Client: Which surface of the target does this nanobody cover? The target is a glutaredoxin domain-containing protein from flowering plants (Mesangiospermae).

Target sequence: MAVQGGGGASDVLAAAYERVKWLAGSNAVVIFSMTGCCMCHVVKSLLFGLGVGPTIVELDQCEFGPEMRSVLHRLAGGRHHQAVPVVFVGGKFLGGIESVMACHINGTLIPLLKEAGALWL

Starting nanobody: EVQLVESGGGLVQPGRSLTLSCAASGFTNRIIAMTWYRQAPGKQRELVAFIADDLTSYADSVKGRFTISRDNAKNSIYLQMNSLRPEDTALYYCAAEEYDEDGSFSGLTYWGQGTQVTVSS

Backbone model:
């Protein structure tokens, strides 16, 4: 649950953090994306091809998009070369294109998707 | 058990400074976000300052006067309050959220008991 103050709009970063947390926890799969990002399209295509309908958040179209990108970067430990895509599965941080592809190749992606209830058996 | 203990409150004259501390103990996971809130009598609780990793933000009413910081070695956060005004009088709380090692938000917010700050001439 988001904690709300009664004051002005100065807590944009806190709001962005709460929004990321809520999106990650409220959806079986969420992709934080930017329109026009080629790697984001790769991840979307992979998941659609597996039969998954992820929640897609286009950060360039969100009210708190830049702040959400900053939060996501810190959740990743600051090691990403690219800000997007960032994928959560079952409320767990999975990572960007490299992490998703690694999980797909090593066979752990489908079990994660099933555990999250994102994939039909 | 995570425990948060605030300290550093007191009675001060306008224009003076105080440093609040929030000592955290009992963590088993990474603390991703910490927040200072305040609540004055008859008013709703409001966010004062937010820190996630190295990202900070502030309520408009305190911007430029207050600084939030974190000392991971002491497992503590601080609120440096400069140029205090009578309207800063409130009970100040710290709050923290954990981020599990597997990349999950815990869903729990931990609260301290609060420390009183009174600014009067």
């Amino acid at each position: 649950m988001a904690v709300q103050g009664g004051g002005g709009a100065s807590d944009v970063l806190a709001a962005a953090y709460e929004r990321v947390k809520w999106l990650a926890g409220s959806n079986a799969v969420v992709i934080f994306s930017m329109t026009g990002c080629c790697m984001c399209h790769v991840v979307k295509s992979l998941l659609f091809g597996l039969g998954v309908g992820p929640t897609i958040v286009e950060l360039d179209q969100c009210e708190f998009g830049p702040e959400m990108r900053s939060v996501l970067h810190r959740l990743a430990g600051g090691r990403h070369h690219q800000a997007v895509p960032v994928v959560f599965v079952g409320g767990k941080f999975l990572g960007g294109i490299e992490s998703v592809m690694a999980c797909h190749i090593n066979g752990t992606l489908i079990p994660l998707l099933k555990e999250a209830g994102a994939l039909w058996l | 058990e995570v425990q948060l203990v605030e300290s550093g409150g007191g009675l001060v004259q306008p224009g003076r400074s105080l440093t609040l501390s929030c000592a955290a103990s009992g963590f088993t996971n990474r603390i991703i976000a910490m927040t200072w809130y305040r609540q004055a009598p008859g008013k709703q609780r409001e966010l004062v300052a937010f820190i996630a990793d190295d990202l900070t933000s502030y309520a408009d009413s305190v911007k430029g006067r207050f600084t939030i910081s974190r000392d991971n070695a002491k497992n503590s956060i601080y609120l440096q309050m400069n140029s205090l005004r009578p309207e800063d009088t409130a009970l100040y709380y710290c709050a923290a959220e954990e981020y599990d090692e597997d990349g999950s938000f815990s869903g729990l917010t931990y609260w301290g008991q609060g420390t009183q700050v009174t600014v009067s001439s």

Consultant: It covers a largely hydrophobic helical patch, formed by target L13, A14, Y17, V71 and L75 and bordered by K21 and R74, while CDR3 reaches the strand carrying K92 and F93. Numbering is sequential along each chain, with no antibody scheme. Every structure and change in binding described here is a prediction rather than a measurement.

Client: What do the nanobody substitutions A52D and L55G do as a first step?

Consultant: Predicted affinity decreases sharply, so the starting design remains the parent, the best so far. In CDR2, L55 rests against target L13, S70, V71 and R74, while A52 grazes R74. The variant cannot be placed reliably, but glycine probably empties a hydrophobic site while aspartate brings a charge beside it.

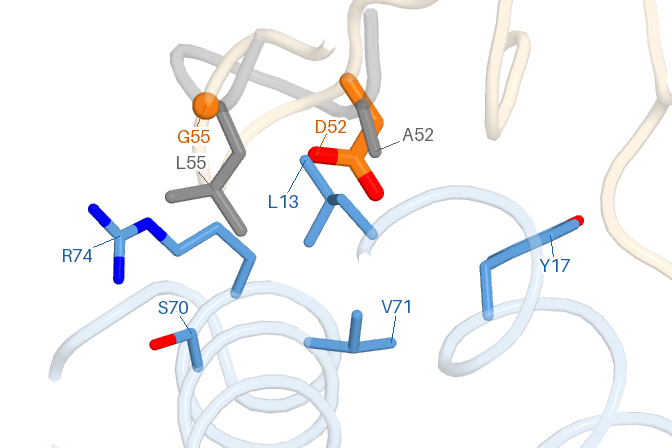
L55G and A52D on the parent's pose near target L13, V71 and R74, with old side chains gray, new ones orange and target residues blue. Each close-up shows one of several predicted models, with close polar atoms joined by dashes; the text counts only contacts that most of the models share.

Client: What about L55F with F105L?

Consultant: This is expected to be a much weaker binder, with no dependable pose. The parent's F105, in CDR3, lies against target Y17, K21, A24, L75 and F88. Leucine offers less surface there, and phenylalanine may crowd position 55, but their effects cannot be separated.

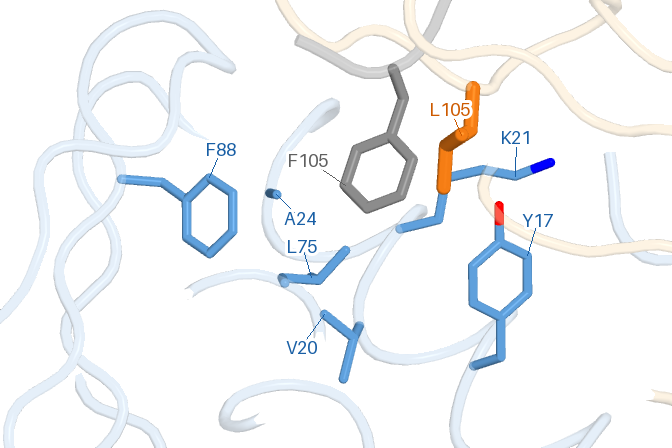
F105L on the parent's pose, beside target Y17, K21, L75 and F88.

Client: And F50Y with Y58F, both in CDR2?

Consultant: The modelled interface deteriorates badly, leaving the binding geometry uncertain. F50 covers target L13, A14 and Y17, where an added hydroxyl might be buried without a partner. Y58 hydrogen-bonds to target S10 through its backbone, which phenylalanine could in principle still do.

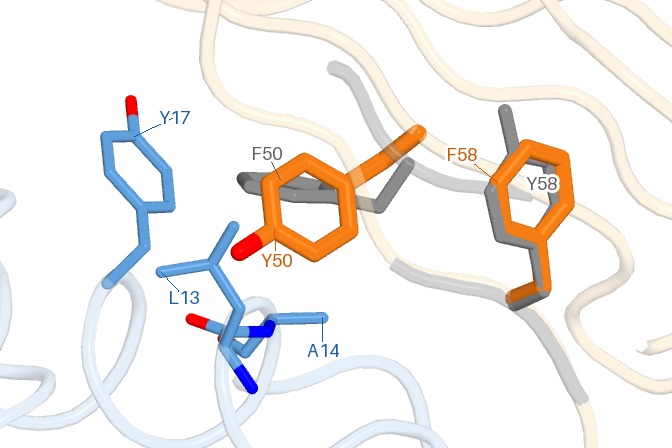
F50Y and Y58F on the parent's pose, with target L13, A14 and Y17.

Client: How do R30N and S104K fare?

Consultant: They are predicted to diminish binding greatly, and no clear pose emerges. R30 in CDR1 hydrogen-bonds to the backbone of target R74, which asparagine may be too short to reach. S104 in CDR3 skims target G91 and K92, so lysine could meet a like charge.

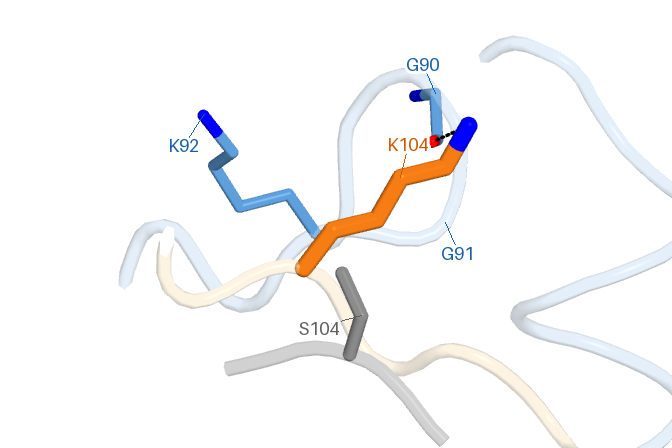
S104K beside target G90, G91 and K92.

Client: What happens with E97D and D102G in CDR3?

Consultant: Predicted affinity increases greatly, and this becomes the parent. Like the glutamate, D97 packs against and hydrogen-bonds to target Y17, forms a salt bridge with K21 and sits near the like-charged E18. G102 trades aspartate's packing on target K92 for light contact with K92 and F93, and binder F105 leaves target F88. These contacts do not explain the gain; glycine may let the loop bend more comfortably, though neither substitution is isolated.

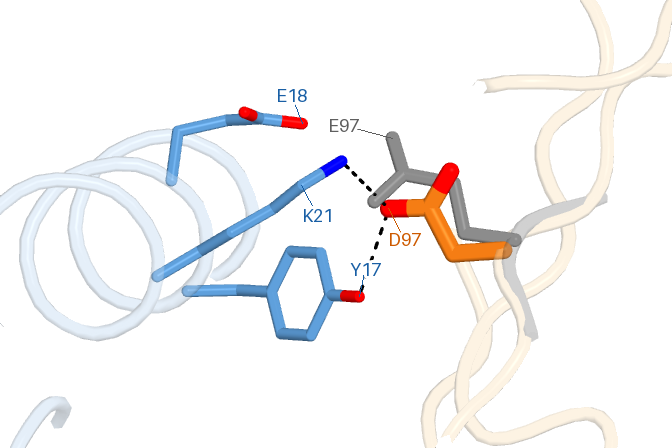
E97D with target Y17, E18 and K21.

Client: What does the step to I32F and F105Q bring?

Consultant: The modelled interface improves, and both are carried forward in the new parent. In CDR1, I32 touches target Y17 and L75; the larger F32 also reaches V71 and R74, plausibly filling the helical patch better. Q105 gives up packing on target Y17, K21 and L75 and only brushes K92 and F93. The pose shifts, with binder Y99 gaining packing and a hydrogen bond at target Y17, and binder R30 bonding to the backbone of L75. The credit belongs to the pair.

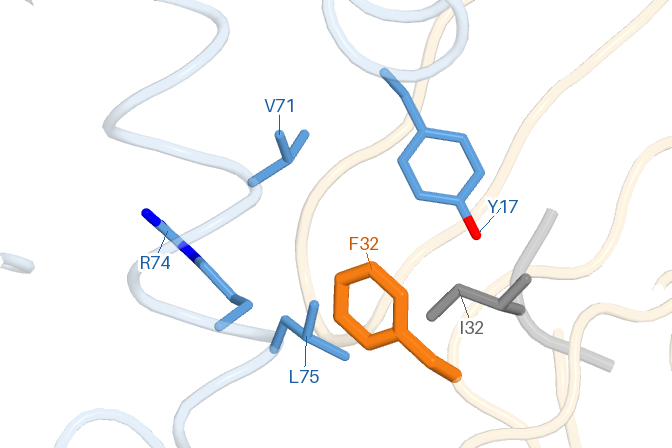
I32F among target Y17, V71, R74 and L75.

Client: Suppose the step is F50T with L55T?

Consultant: A far weaker binder is expected, and its placement is unresolved. F50 and L55 together cover the target from L13 and Y17 across to V71 and R74. Threonine is shorter and more polar than either, so it probably leaves that surface poorly covered.

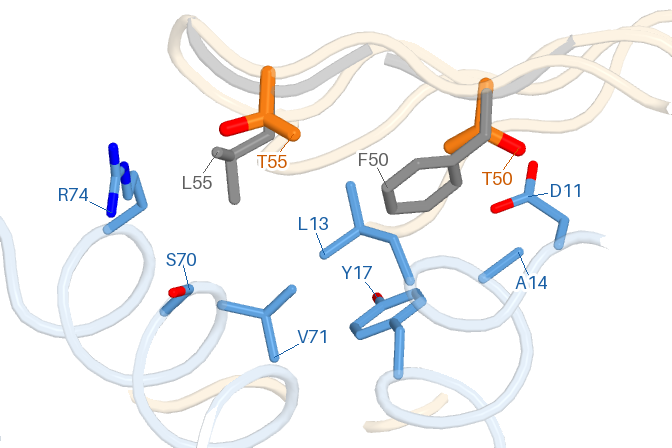
L55T and F50T on the parent's pose, with target L13, Y17, V71 and R74.

Client: And F50M with A52Q?

Consultant: Predicted affinity decreases. M50 keeps target A14 and Y17 but loses L13. Where alanine only grazes target R74, Q52 hydrogen-bonds to it and to the L13 backbone, and packs against L13 and Y17. Binder S57 gains target A14, but D53 loses its packing on R74, D54 its salt bridge to R74, and L55 its contact with S70. Glutamine's gains may come at its neighbours' expense.

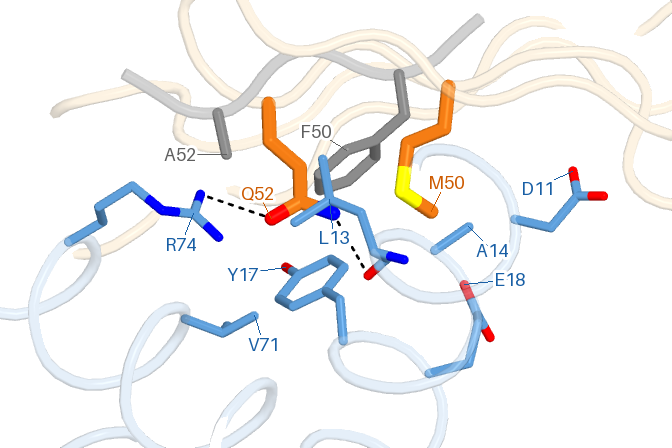
F50M and A52Q near target L13, A14, Y17 and R74.

Client: What if F50M comes with D97H instead?

Consultant: That pair is predicted to diminish binding severely, with no trustworthy pose. Besides losing the ring at position 50, it removes the carboxylate that pairs with target K21 and bonds to Y17. A mostly neutral histidine is unlikely to replace that salt bridge.

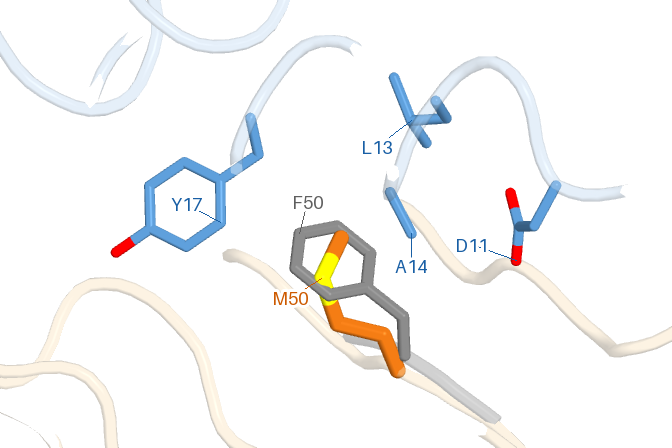
F50M on the parent's pose, beside target L13, A14 and Y17.

Client: How about Y58L and D100S?

Consultant: Predicted affinity is essentially unchanged, and the parent stays. Position 58 only skims target S10 and D11 before and after, as position 100 in CDR3 does F93. Binder K63 gains a hydrogen bond to target S10 without evident benefit. Both substituted side chains seem peripheral.

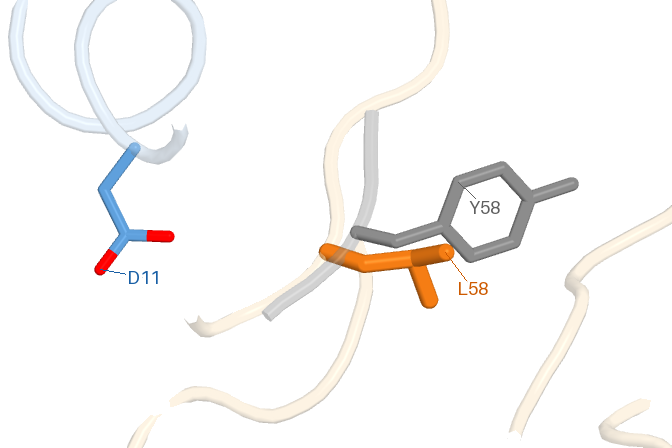
Y58L beside target D11.

Client: What follows from E101M and G103S in CDR3?

Consultant: The modelled interface deteriorates greatly. The parent's E101 forms a salt bridge with target R79, hydrogen-bonds to S99 and lies against F93, G95 and S99; methionine touches L75 instead. G103 pairs backbone to backbone with target F93, whereas serine holds no stable contact. The hydrogen bonds from binder G102 to target L94 and binder Y99 to Y17 also disappear, suggesting that the loop comes away from the strand.

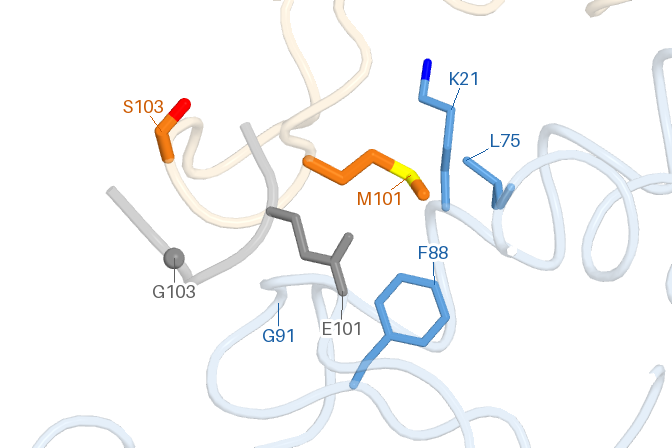
E101M and G103S, with the parent laid onto the new pose, near target K21, L75, F88 and G91.

Client: And F32I together with G103S?

Consultant: Predicted affinity falls steeply, and the variant has no settled position. Isoleucine presumably surrenders the ring's reach to target V71 and R74, while serine may hinder the backbone shape that lets G103 bond to target F93.

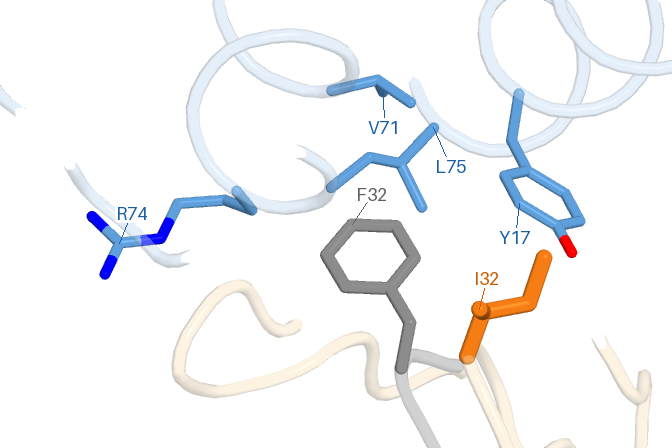
F32I with target Y17, V71, R74 and L75.

Client: What do D53L and D100E do?

Consultant: They are expected to make a much weaker binder. L53 in CDR2 still lies against target R74, and E100 still just brushes F93. The losses occur elsewhere: binder R30's hydrogen bond to the R74 backbone and binder E101's salt bridge with R79. Removing an acid beside target R74 may hurt, but the local contacts alone do not explain the drop.

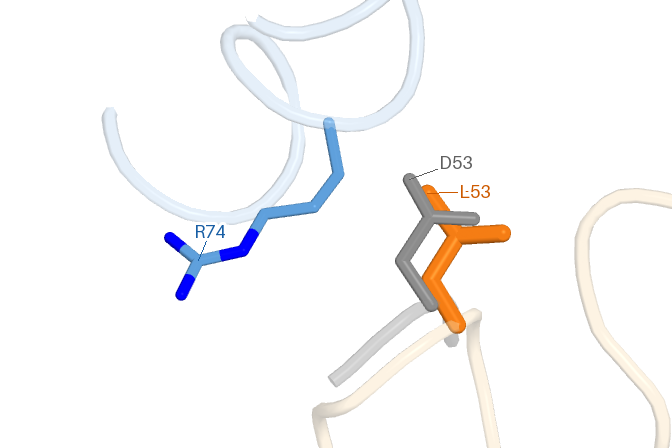
D53L beside target R74.

Client: How does L55I with S57P compare with the parent?

Consultant: The modelled interface deteriorates severely, with no reliable arrangement. Both CDR2 residues touch target L13 in the parent. Isoleucine branches closer to the backbone and may fit poorly between target L13 and V71, while proline removes a backbone NH and could distort the binder locally.

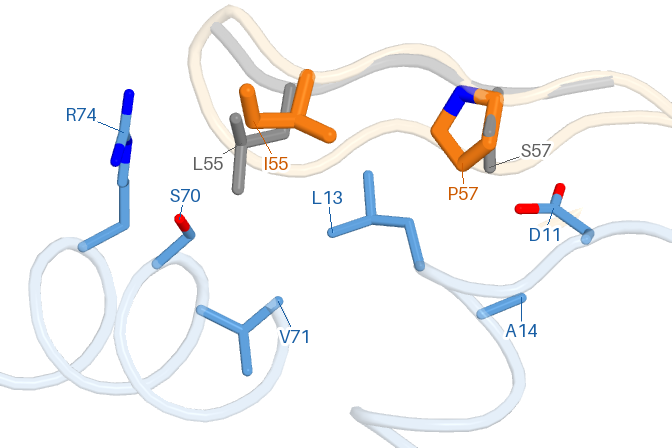
L55I and S57P on the parent's pose, with target L13, S70, V71 and R74.

Client: What about F32I with S106G?

Consultant: A large decrease in affinity is predicted, and the new contacts cannot be assigned. S106 in CDR3 only grazes target G90, G91 and K92, though glycine could loosen the loop. Both steps containing F32I fare badly, which points toward the ring's packing on the helices without isolating it.

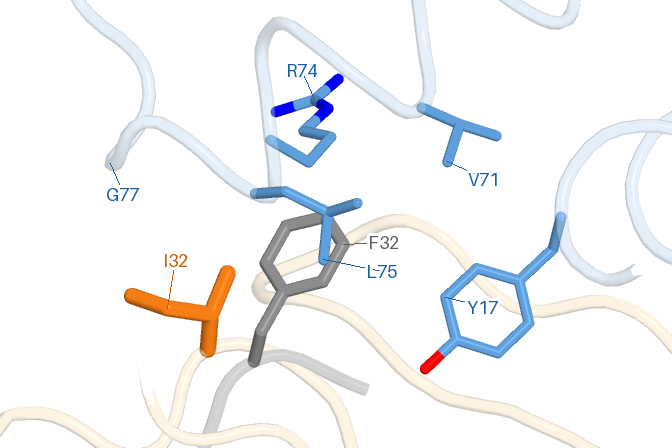
F32I near target Y17, V71, R74, L75 and G77.

Client: And S57G with G103S?

Consultant: This step is predicted to diminish binding greatly, leaving the pose undetermined. Glycine removes the side chain that meets target L13, and serine again replaces the glycine bonded to target F93. Every variant with G103S does poorly, although each carries another substitution.

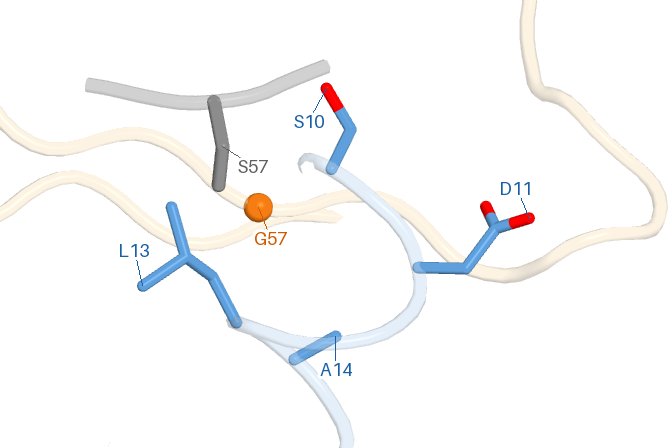
S57G beside target S10, D11, L13 and A14.

Client: What comes of S57V and G107N?

Consultant: A much weaker binder is expected, with no convincing placement. Branched valine may sit awkwardly where serine meets target L13. G107 in CDR3 scarcely reaches target G91, so any cost of asparagine might lie in loop shape.

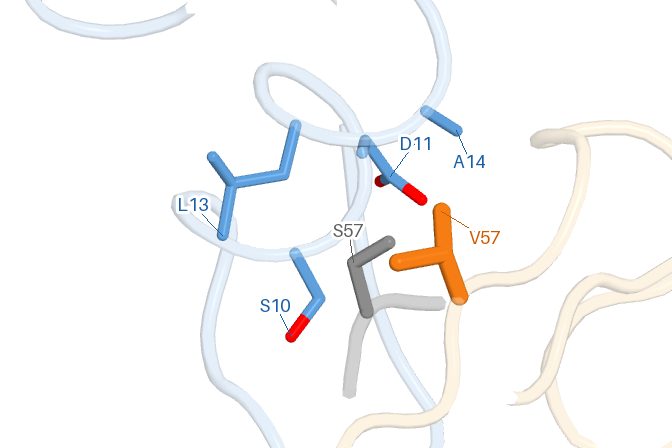
S57V near target S10, D11, L13 and A14.

Client: How do S57N and S106W fare?

Consultant: Predicted affinity decreases, so the parent stays. N57 keeps target L13, adds D11 and hydrogen-bonds to the backbones of S10, L13 and A14. W106 leaves serine's glancing contacts to lie against target Y17, V20, K21, L75 and F88, hydrogen-bonding to Y17. The pose shifts: binder S104 gains packing and a backbone bond with target F93, but Y99 loses Y17 and F93, and D97 approaches the like-charged target E18. The new contacts apparently fail to repay what is displaced.

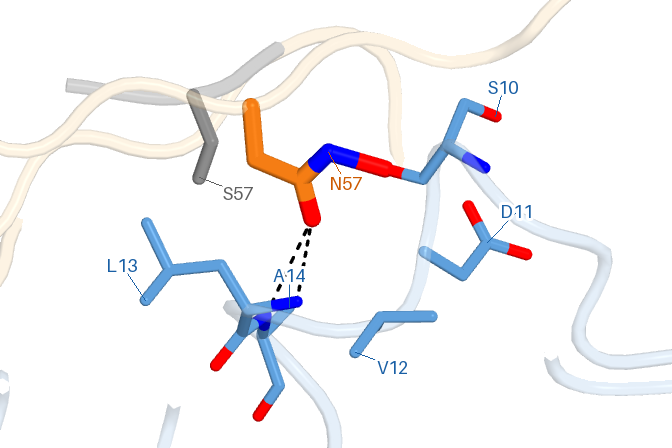
S57N with target S10, D11, L13 and A14.

Client: Which design is best overall?

Consultant: The one carrying I32F, E97D, D102G and F105Q. It is expected to be a far stronger binder than the start, and its interface is modelled with confidence.

Final nanobody: EVQLVESGGGLVQPGRSLTLSCAASGFTNRIFAMTWYRQAPGKQRELVAFIADDLTSYADSVKGRFTISRDNAKNSIYLQMNSLRPEDTALYYCAADEYDEGGSQSGLTYWGQGTQVTVSS

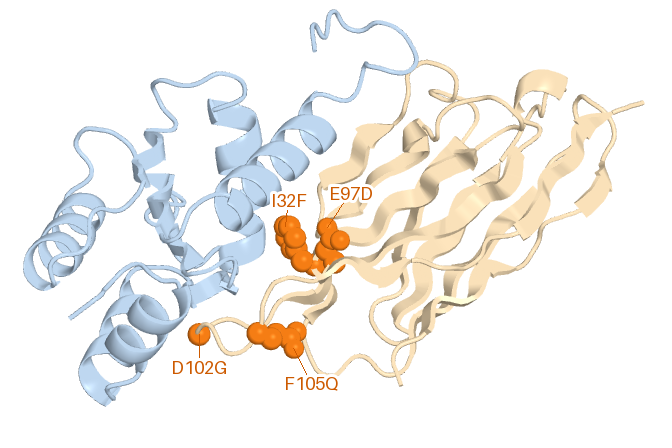
The whole final complex, with the target pale blue, the binder pale orange and side chains that differ from the start as orange spheres.

Client: So what does this target want from a binder?

Consultant: On the helical patch, the predictions favor closely fitting hydrophobic side chains: phenylalanine at binder positions 32 and 50 and leucine at 55, with a small serine at 57 beside target L13. Around that core they favor polar partners: binder R30 for the backbone of target R74 and L75, D53 and D54 beside R74, D97 for K21 and Y17, and Y99 for Y17. Toward the strand, they favor E101 pairing with target R79, and glycines at 102 and 103 whose backbones bond to the stretch at target F93 and L94.

Binder positions 58 and 100 look more tolerant, at least of leucine and serine respectively. The predictions argue against shrinking or reshaping the hydrophobic core, replacing S57 or G103, removing the acids that face the target's basic residues, and adding large side chains that displace existing contacts. Since the substitutions all come in pairs, each single-position preference remains an inference.